Minibinder design against a deazaflavin-dependent oxidoreductase

The target was a deazaflavin-dependent oxidoreductase of the nitroreductase family from Actinomycetes, or possibly one domain of it.

Target sequence: MDNPNEAVIAEFRANSGVVVEAAGGAVKDLDLVILHHVGRKSGKTYQTPVSYMDHEGSYLLVASYAGAPTEPQWVANVAAMSALTVEFGTGTMSVTATVLREGPERDRLYAIAVAHWPFLRDYEARTDRRFPMIRLDPVTVPSG

Starting binder sequence: SLRELITMLIIFLLQSQIDDEDRKKQYEELEKHYKKDKEFKKYKNDKEVKELLKLFKEMAKKQ

The two are predicted to dock like this:
């Protein structure tokens, strides 16, 4: 198997954000974005495909990491950024990211996420940690 | 199941484009985790699982 990250990104860009075959089909039923996040030590920009859903003009991500005992490190990168570039199927957008690791708003958004991604219940069974919710909000600058 | 293990390993690989020090630490924690996993023990000799673990090792070594 080729590097799944490179393969997913290549198909995403070639197919208007739709990924079917890359990574052995592991993401074929998911809507994806590509996060451009900055390494906190290197200053390098990295590109990570993540599943998302629309919610009331925002976009929701869940840092479940397949139920691993720790959250993925890209969450910390995103949390440190005032804004980031995100690739959607046909274009890019600047967004702000709100990282919610606990509390009533996290719990509210997580319930919405579980309704959309029922497999999150299986991931919950693997660990005691709560999964961070990330809400992306478009940065809109009026033309002119 | 084998498919669930493969999906888990793919997700781990997809989210490993990070600074070298972070990636090494992340790989070490994931290795401890999945080596204890019943599905990993059952399927560790599967061809696709072995290929994904090879990719893990290669990514953990990159500078």
């Amino acid at each position: 198997m080729d590097n799944p990250n490179e393969a997913v990104i290549a198909e995403f860009r070639a197919n208007s954000g739709v990924v079917v075959e890359a990574a052995g089909g592991a993401v074929k039923d998911l809507d994806l974005v590509i996060l451009h996040h900055v390494g906190r030590k290197s200053g390098k920009t990295y590109q990570t495909p993540v599943s998302y859903m629309d919610h009331e003009g925002s976009y929701l991500l869940v840092a479940s990491y397949a139920g691993a005992p720790t959250e993925p490190q890209w969450v910390a990168n995103v949390a440190a950024m005032s804004a980031l570039t995100v690739e959607f199927g046909t274009g890019t957008m600047s967004v702000t990211a709100t990282v919610l690791r606990e509390g009533p708003e996290r719990d509210r958004l997580y319930a919405i996420a579980v309704a959309h991604w029922p497999f999150l219940r299986d991931y919950e069974a693997r660990t005691d940690r709560r999964f961070p919710m990330i809400r992306l909000d478009p940065v809109t600058v009026p033309s002119g | 199941s084998l498919r669930e293990l493969i999906t888990m390993l793919i997700i781990f690989l997809l989210q490993s484009q990070i600074d070298d020090e972070d990636r090494k630490k992340q790989y070490e924690e994931l290795e401890k985790h999945y080596k204890k996993d019943k599905e990993f023990k059952k399927y560790k000799n599967d061809k696709e699982v072995k290929e994904l673990l090879k990719l893990f090792k290669e990514m953990a070594k990159k500078q």

All structures and effects on binding described here were predicted by computation, and none was measured.

The first mutant combined D19E and E21W. Binder loop residue D19 had hydrogen-bonded to the target's R40–S42 backbone and its S42 and Y46 side chains, while E21, in helix 2, formed a salt bridge with target K41. The mutant ranked far lower than the starting design. E19 kept the bonds to target R40 and S42 but lost the others, and W21 lay against K41 with no charge to pair with it. The thinner polar network may explain the drop, though neither replacement could be blamed alone.

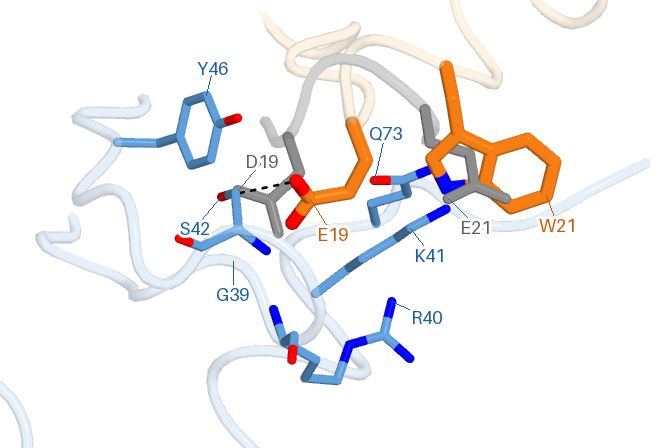
D19E and E21W beside target G39–S42, Y46 and Q73, with old side chains in gray, new ones in orange and target residues in blue. Here and below, any dashes link polar atoms that lie close in one sampled model; the description keeps to bonds found in a majority of the models.

D19E was next paired with Q26M. In helix 2, Q26 had hydrogen-bonded to target Y65 and the backbone of Q73. The modelled interface deteriorated sharply. E19 only grazed target Y46 and Q73, and M26 hardly reached Y65. Methionine cannot reproduce glutamine's hydrogen bonds, and their loss may also have loosened the binder's loop.

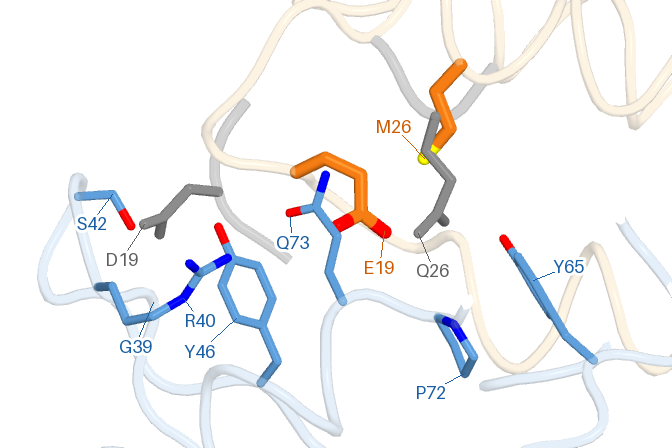
D19E and Q26M with target R40, S42, Y46, Y65 and Q73.

I10V shortened a helix 1 residue that rested on target A23 and A26, and Q17L replaced a loop residue lying against target N5 and Y46. This mutant scored below the starting design. V10 kept both contacts, whereas L17 left N5 and only brushed Y46, suggesting that leucine suited this polar patch less well than glutamine.

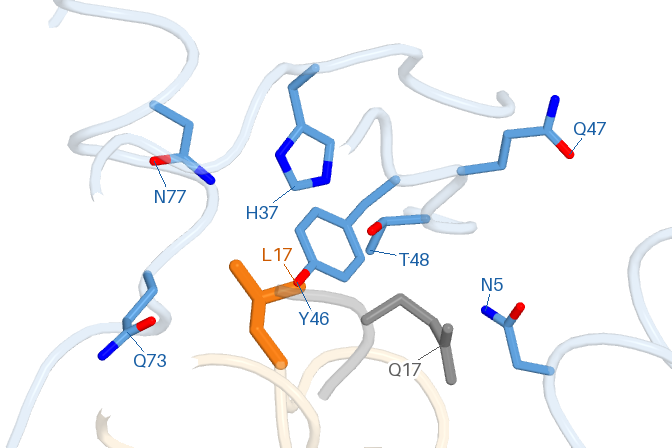
Q17L near target N5, Y46, T48 and Q73.

Q26L removed the amide that bonded to target Y65 and Q73, and E48D shortened a helix 4 residue touching target M1. The pair was predicted to destabilize the complex greatly. Neither new residue held a steady contact, and the binder shifted, with helix 1 losing contacts at target P4, A23 and A66. The hydrogen bonds of Q26 may have helped set the binder's orientation.

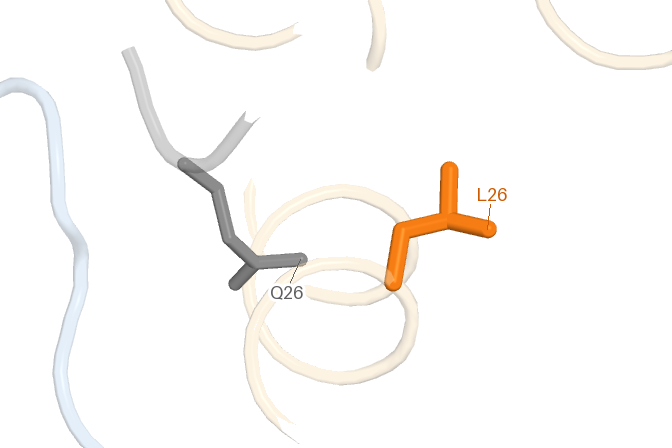
Q26L, with the old binder laid onto the new pose and no target residue near enough to draw.

In the F12N and D22P mutant, the old helix 1 ring had packed against target Y65 and A68, and the old helix 2 acid had formed salt bridges with target R40 and K41. It ranked lower than the start. N12 still touched Y65 and bonded to its backbone but lost A68, while P22 made no lasting contact. Reduced packing, lost charge pairing and proline's effect on the helix could all have contributed.

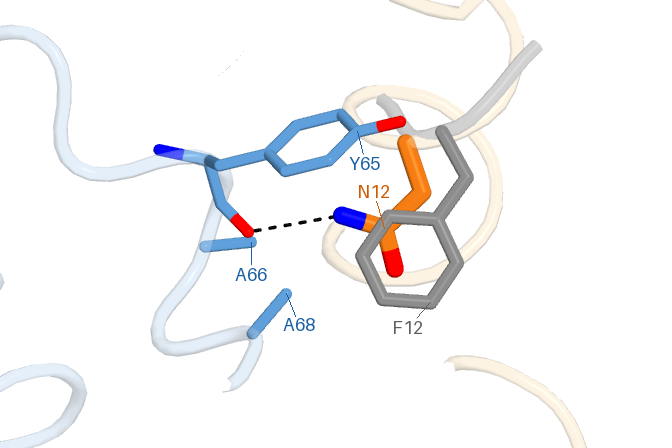
F12N beside target Y65, A66 and A68.

F12H altered the same ring at target Y65 and A68, while D19I replaced the acid held by the target's R40–S42 loop. The mutant scored far below the start. No reliable binding pose emerged, so contacts could not explain the result, although isoleucine has no side-chain oxygen to accept that loop's hydrogen bonds.

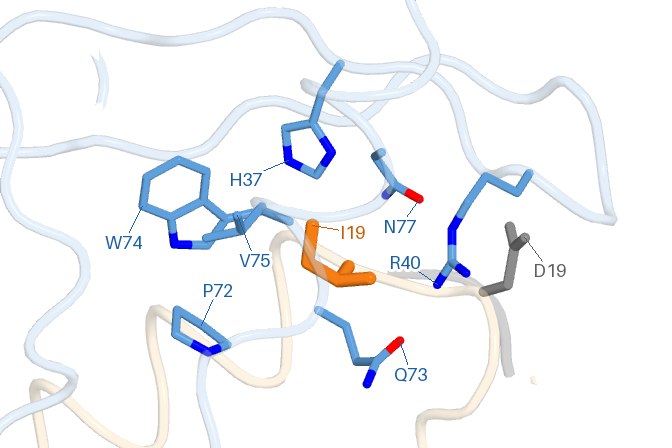
D19I laid onto the earlier design's pose, near target H37, R40, Q73 and W74.

D22N neutralized the partner of target R40 and K41, and Q26V replaced the partner of target Y65 and Q73. The outcome was a far lower ranking, again without a trustworthy pose. Removing two sets of polar interactions from helix 2 at once was a plausible cause.

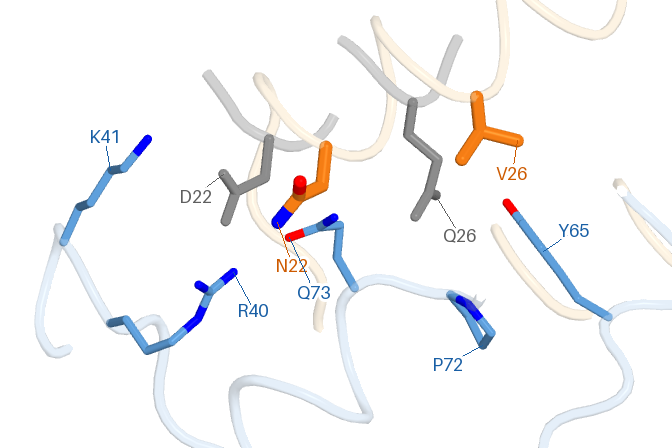
D22N and Q26V laid onto the earlier design's pose, with target R40, K41, Y65 and Q73.

I10K put a charge where isoleucine had met target A23 and A26, and E21Y replaced the acid paired with target K41. Together they were predicted to destabilize the complex severely. K10 kept both contacts and bonded to the A23 backbone, while Y21 touched K41 without a salt bridge. That loss, or the cost of placing lysine against two alanines, may have outweighed the new bond.

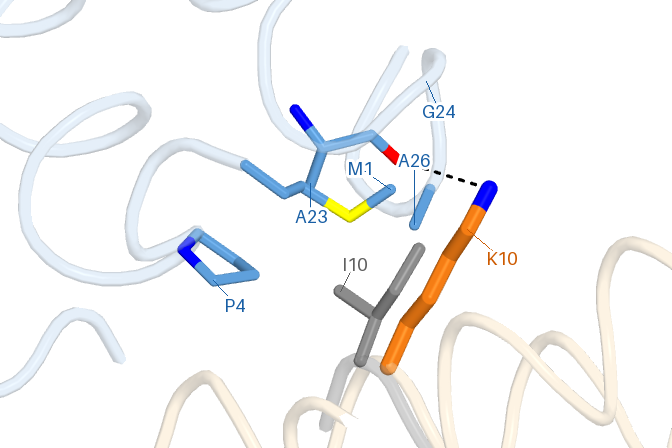
I10K with target P4, A23, G24 and A26.

M8V changed a helix 1 contact with target A66, and L30F a helix 2 contact with target Y65. The ranking was essentially unchanged, and the start remained the running best. The new valine still reached A66, while F30 had no consistent partner, suggesting that the contact from L30 was dispensable.

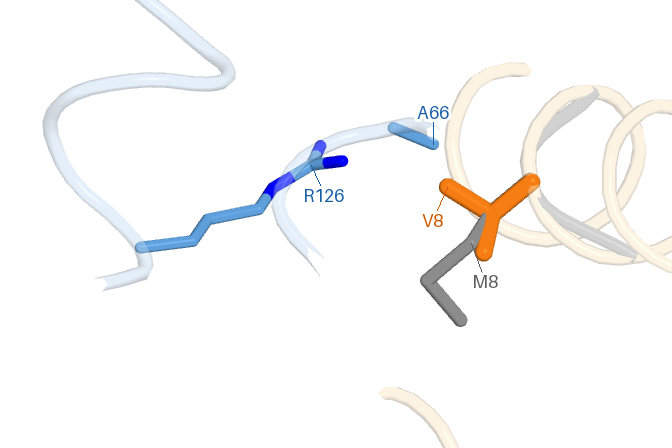
M8V beside target A66 and R126.

E21Q removed the charge facing target K41, and E48K reversed the charge beside target M1. The modelled interface deteriorated. K48 still lay against M1, but Q21 scarcely met K41. As with tryptophan and tyrosine at this position, the missing salt bridge was a likely contributor.

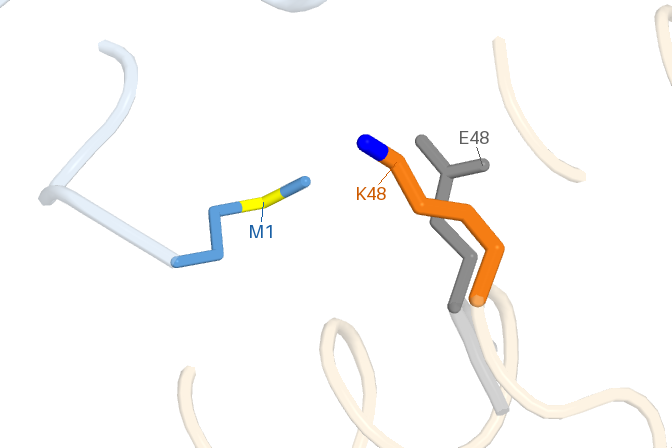
E48K next to target M1.

Another mutant joined D19E, at the target's R40–S42 loop, with H33F, where the helix 2 histidine had touched only target P69. It ranked higher and became the running best, so both replacements were carried forward. F33 spread across target G67, A68, P69 and R126, and E19 hydrogen-bonded to target S42, Y46 and, through its own backbone, Q73. Broader packing by the nonpolar ring plausibly helped, though H33F was never tested alone. Glutamate was evidently acceptable at position 19 here, so its earlier results probably depended on the accompanying replacements.

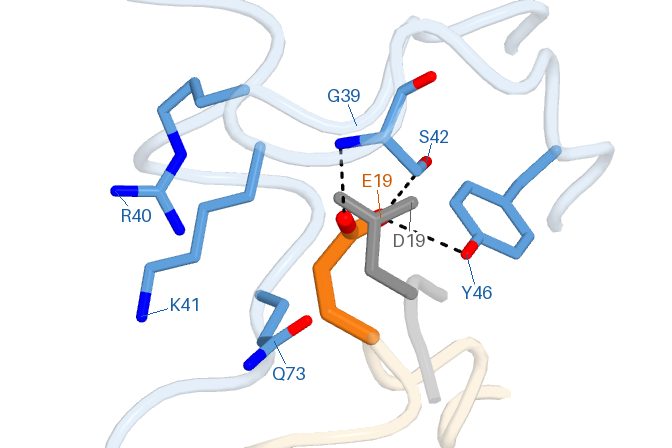
D19E with target G39–S42, Y46 and Q73.

On that background, I18V trimmed a loop residue resting on target Q73, and E29M replaced a helix 2 acid that only skimmed target T70. The pair was predicted to stabilize the complex further, and both were kept in the new running best. V18 retained Q73, M29 packed against target P69 and T70, and E19 bonded to the target's R40 backbone. Methionine may have extended the nonpolar patch beside F33, but its share could not be separated from that of valine.

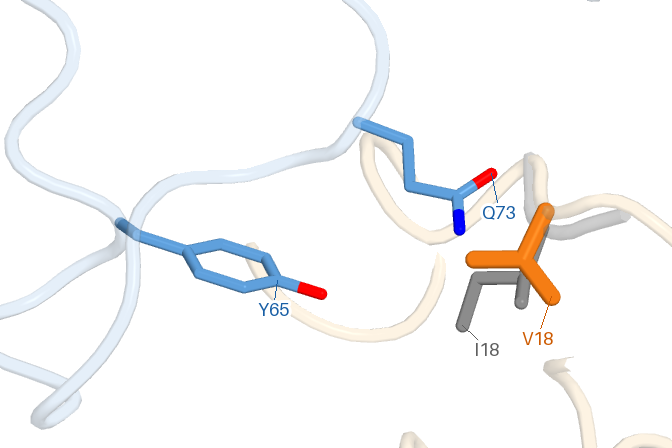
I18V near target Y65 and Q73.

Q15E came with E48L. In the running best, helix 1 residue Q15 touched target T48 and Y65 and hydrogen-bonded to W74 and the P49 backbone, while E48 hardly reached target M1. The mutant scored about level and was not adopted. L48 stayed peripheral, and E15 lost only the P49 bond, as expected for a side chain with no hydrogen to donate. That bond appeared to matter little.

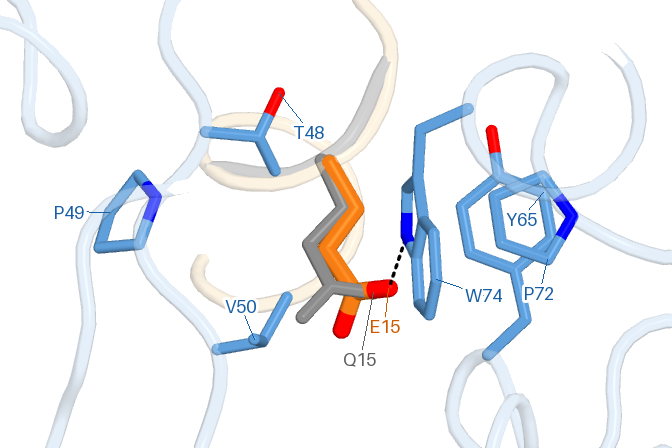
Q15E among target T48, P49, Y65 and W74.

The same Q15E replacement, at target T48, P49, Y65 and W74, was then combined with L55F, whose helix 4 leucine had touched target M1 and P4. The modelled interface neither improved nor deteriorated appreciably. E15 traded the P49 bond for contact with target V50, and F55 covered target M1 through P4. Extra contact with a possibly mobile chain end may have been worth little.

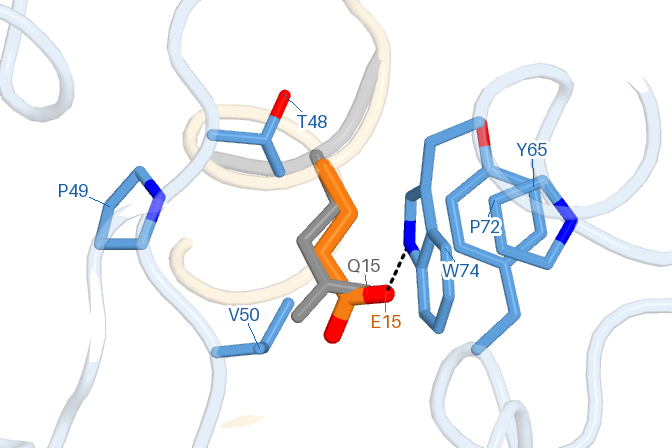
Q15E with target T48, P49, V50, Y65 and W74.

L13A shrank a helix 1 residue lying on target P4, and D22Y replaced an acid that now paired with target K41 and hydrogen-bonded to Q73. This mutant ranked far lower than the running best. A13 still touched P4, and Y22 lay against target R40, K41 and Q73 without those polar bonds. Links from binder E19, D20 and Q26 to target Q73, K44 and Y65, respectively, also disappeared, suggesting that the bulky ring disturbed the surrounding network.

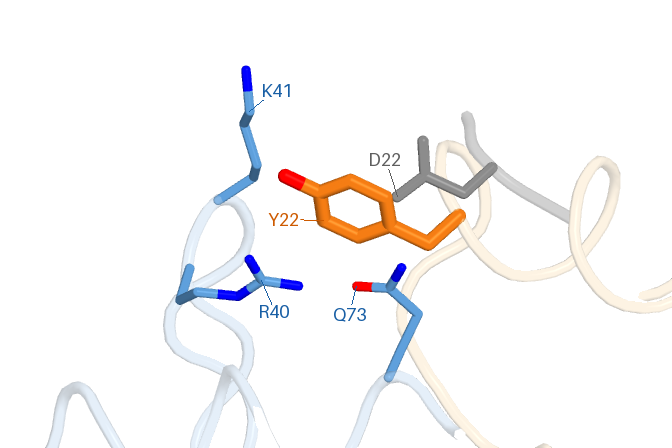
D22Y beside target R40, K41 and Q73.

M8S replaced the methionine on target A66, while L55F again enlarged the leucine on target M1 and P4. Predicted stability stayed about the same. S8 exchanged its packing for a hydrogen bond to target R126, perhaps an even trade, and F55 again spanned M1 through P4. Binder D22 lost its salt bridge to target K41, so that single interaction did not seem essential.

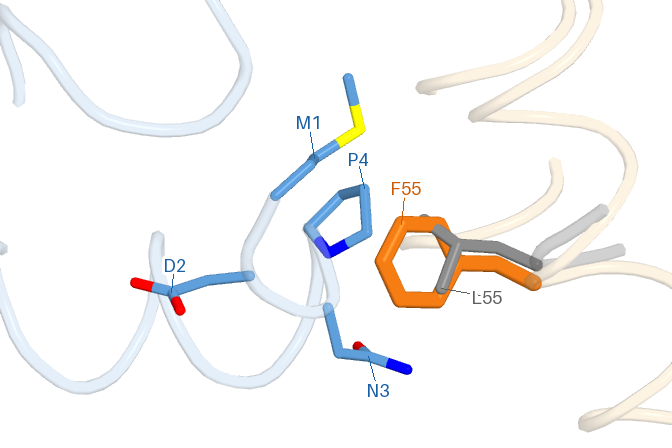
L55F along target M1, D2, N3 and P4.

F12I and F33M removed two binder rings, the first from target Y65, A66 and A68 and the second from target G67–P69 and R126. The mutant scored below the running best. I12 reached only A66, M33 lost R126, and binder I11 came away from Y65. Aliphatic side chains probably covered this target loop less fully than the broad rings had.

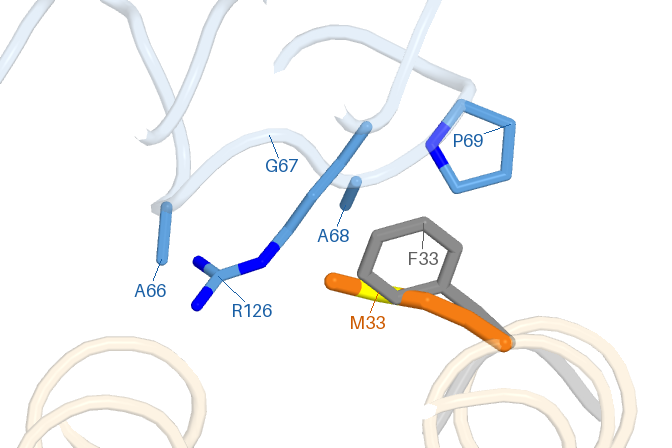
F33M with target A66–P69 and R126.

S16A removed a binder loop hydroxyl that bonded to target Y65, and L55V shortened the residue on target M1 and P4. The ranking hardly moved, leaving the running best in place. A16 only brushed Y65 and V55 kept just M1, implying that neither lost interaction contributed much.

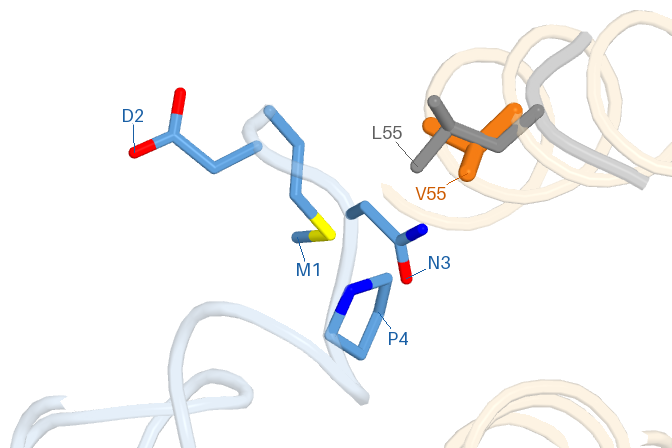
L55V near target M1, D2, N3 and P4.

The best design overall carried I18V, D19E, E29M and H33F. It ranked higher than the start, and its interface was predicted with confidence.

Final binder sequence: SLRELITMLIIFLLQSQVEDEDRKKQYEMLEKFYKKDKEFKKYKNDKEVKELLKLFKEMAKKQ

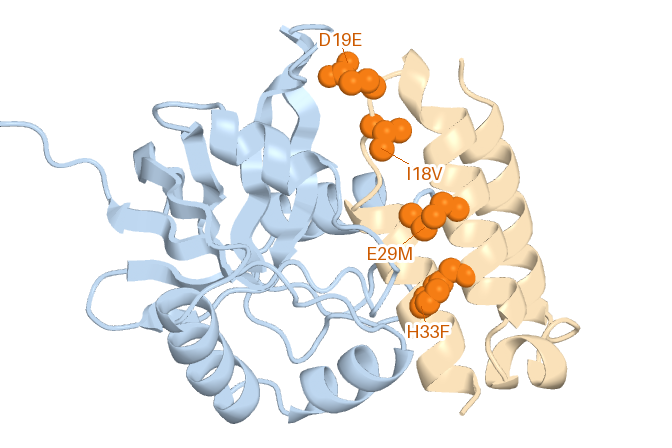
The final complex, with the target in pale blue, the binder in pale orange and the side chains that differ from the start as orange spheres.

The predictions favored a binder that combined nonpolar packing with a polar network, although paired replacements left each position's role an inference. Over the target's Y65–T70 loop, they favored phenylalanine at binder positions 12 and 33 and methionine at 29. Hydrophobic I10, I11, L13 and L14 supplied further packing from helix 1. Facing the target's basic R40–K44 stretch, the preferred designs carried aspartate or glutamate at binder position 19 and kept the acids at 21 and 22, with binder Q26 hydrogen-bonding to target Y65 nearby.

Binder positions 8, 15, 16, 30 and 55 tolerated the replacements tried, and extra contact with the target's N-terminus brought no predicted gain. The changes to avoid, going by the predictions, were uncharged residues at binder positions 19, 21 or 22, hydrophobic residues at 26, and loss of the phenylalanines covering the target's Y65–P69 surface.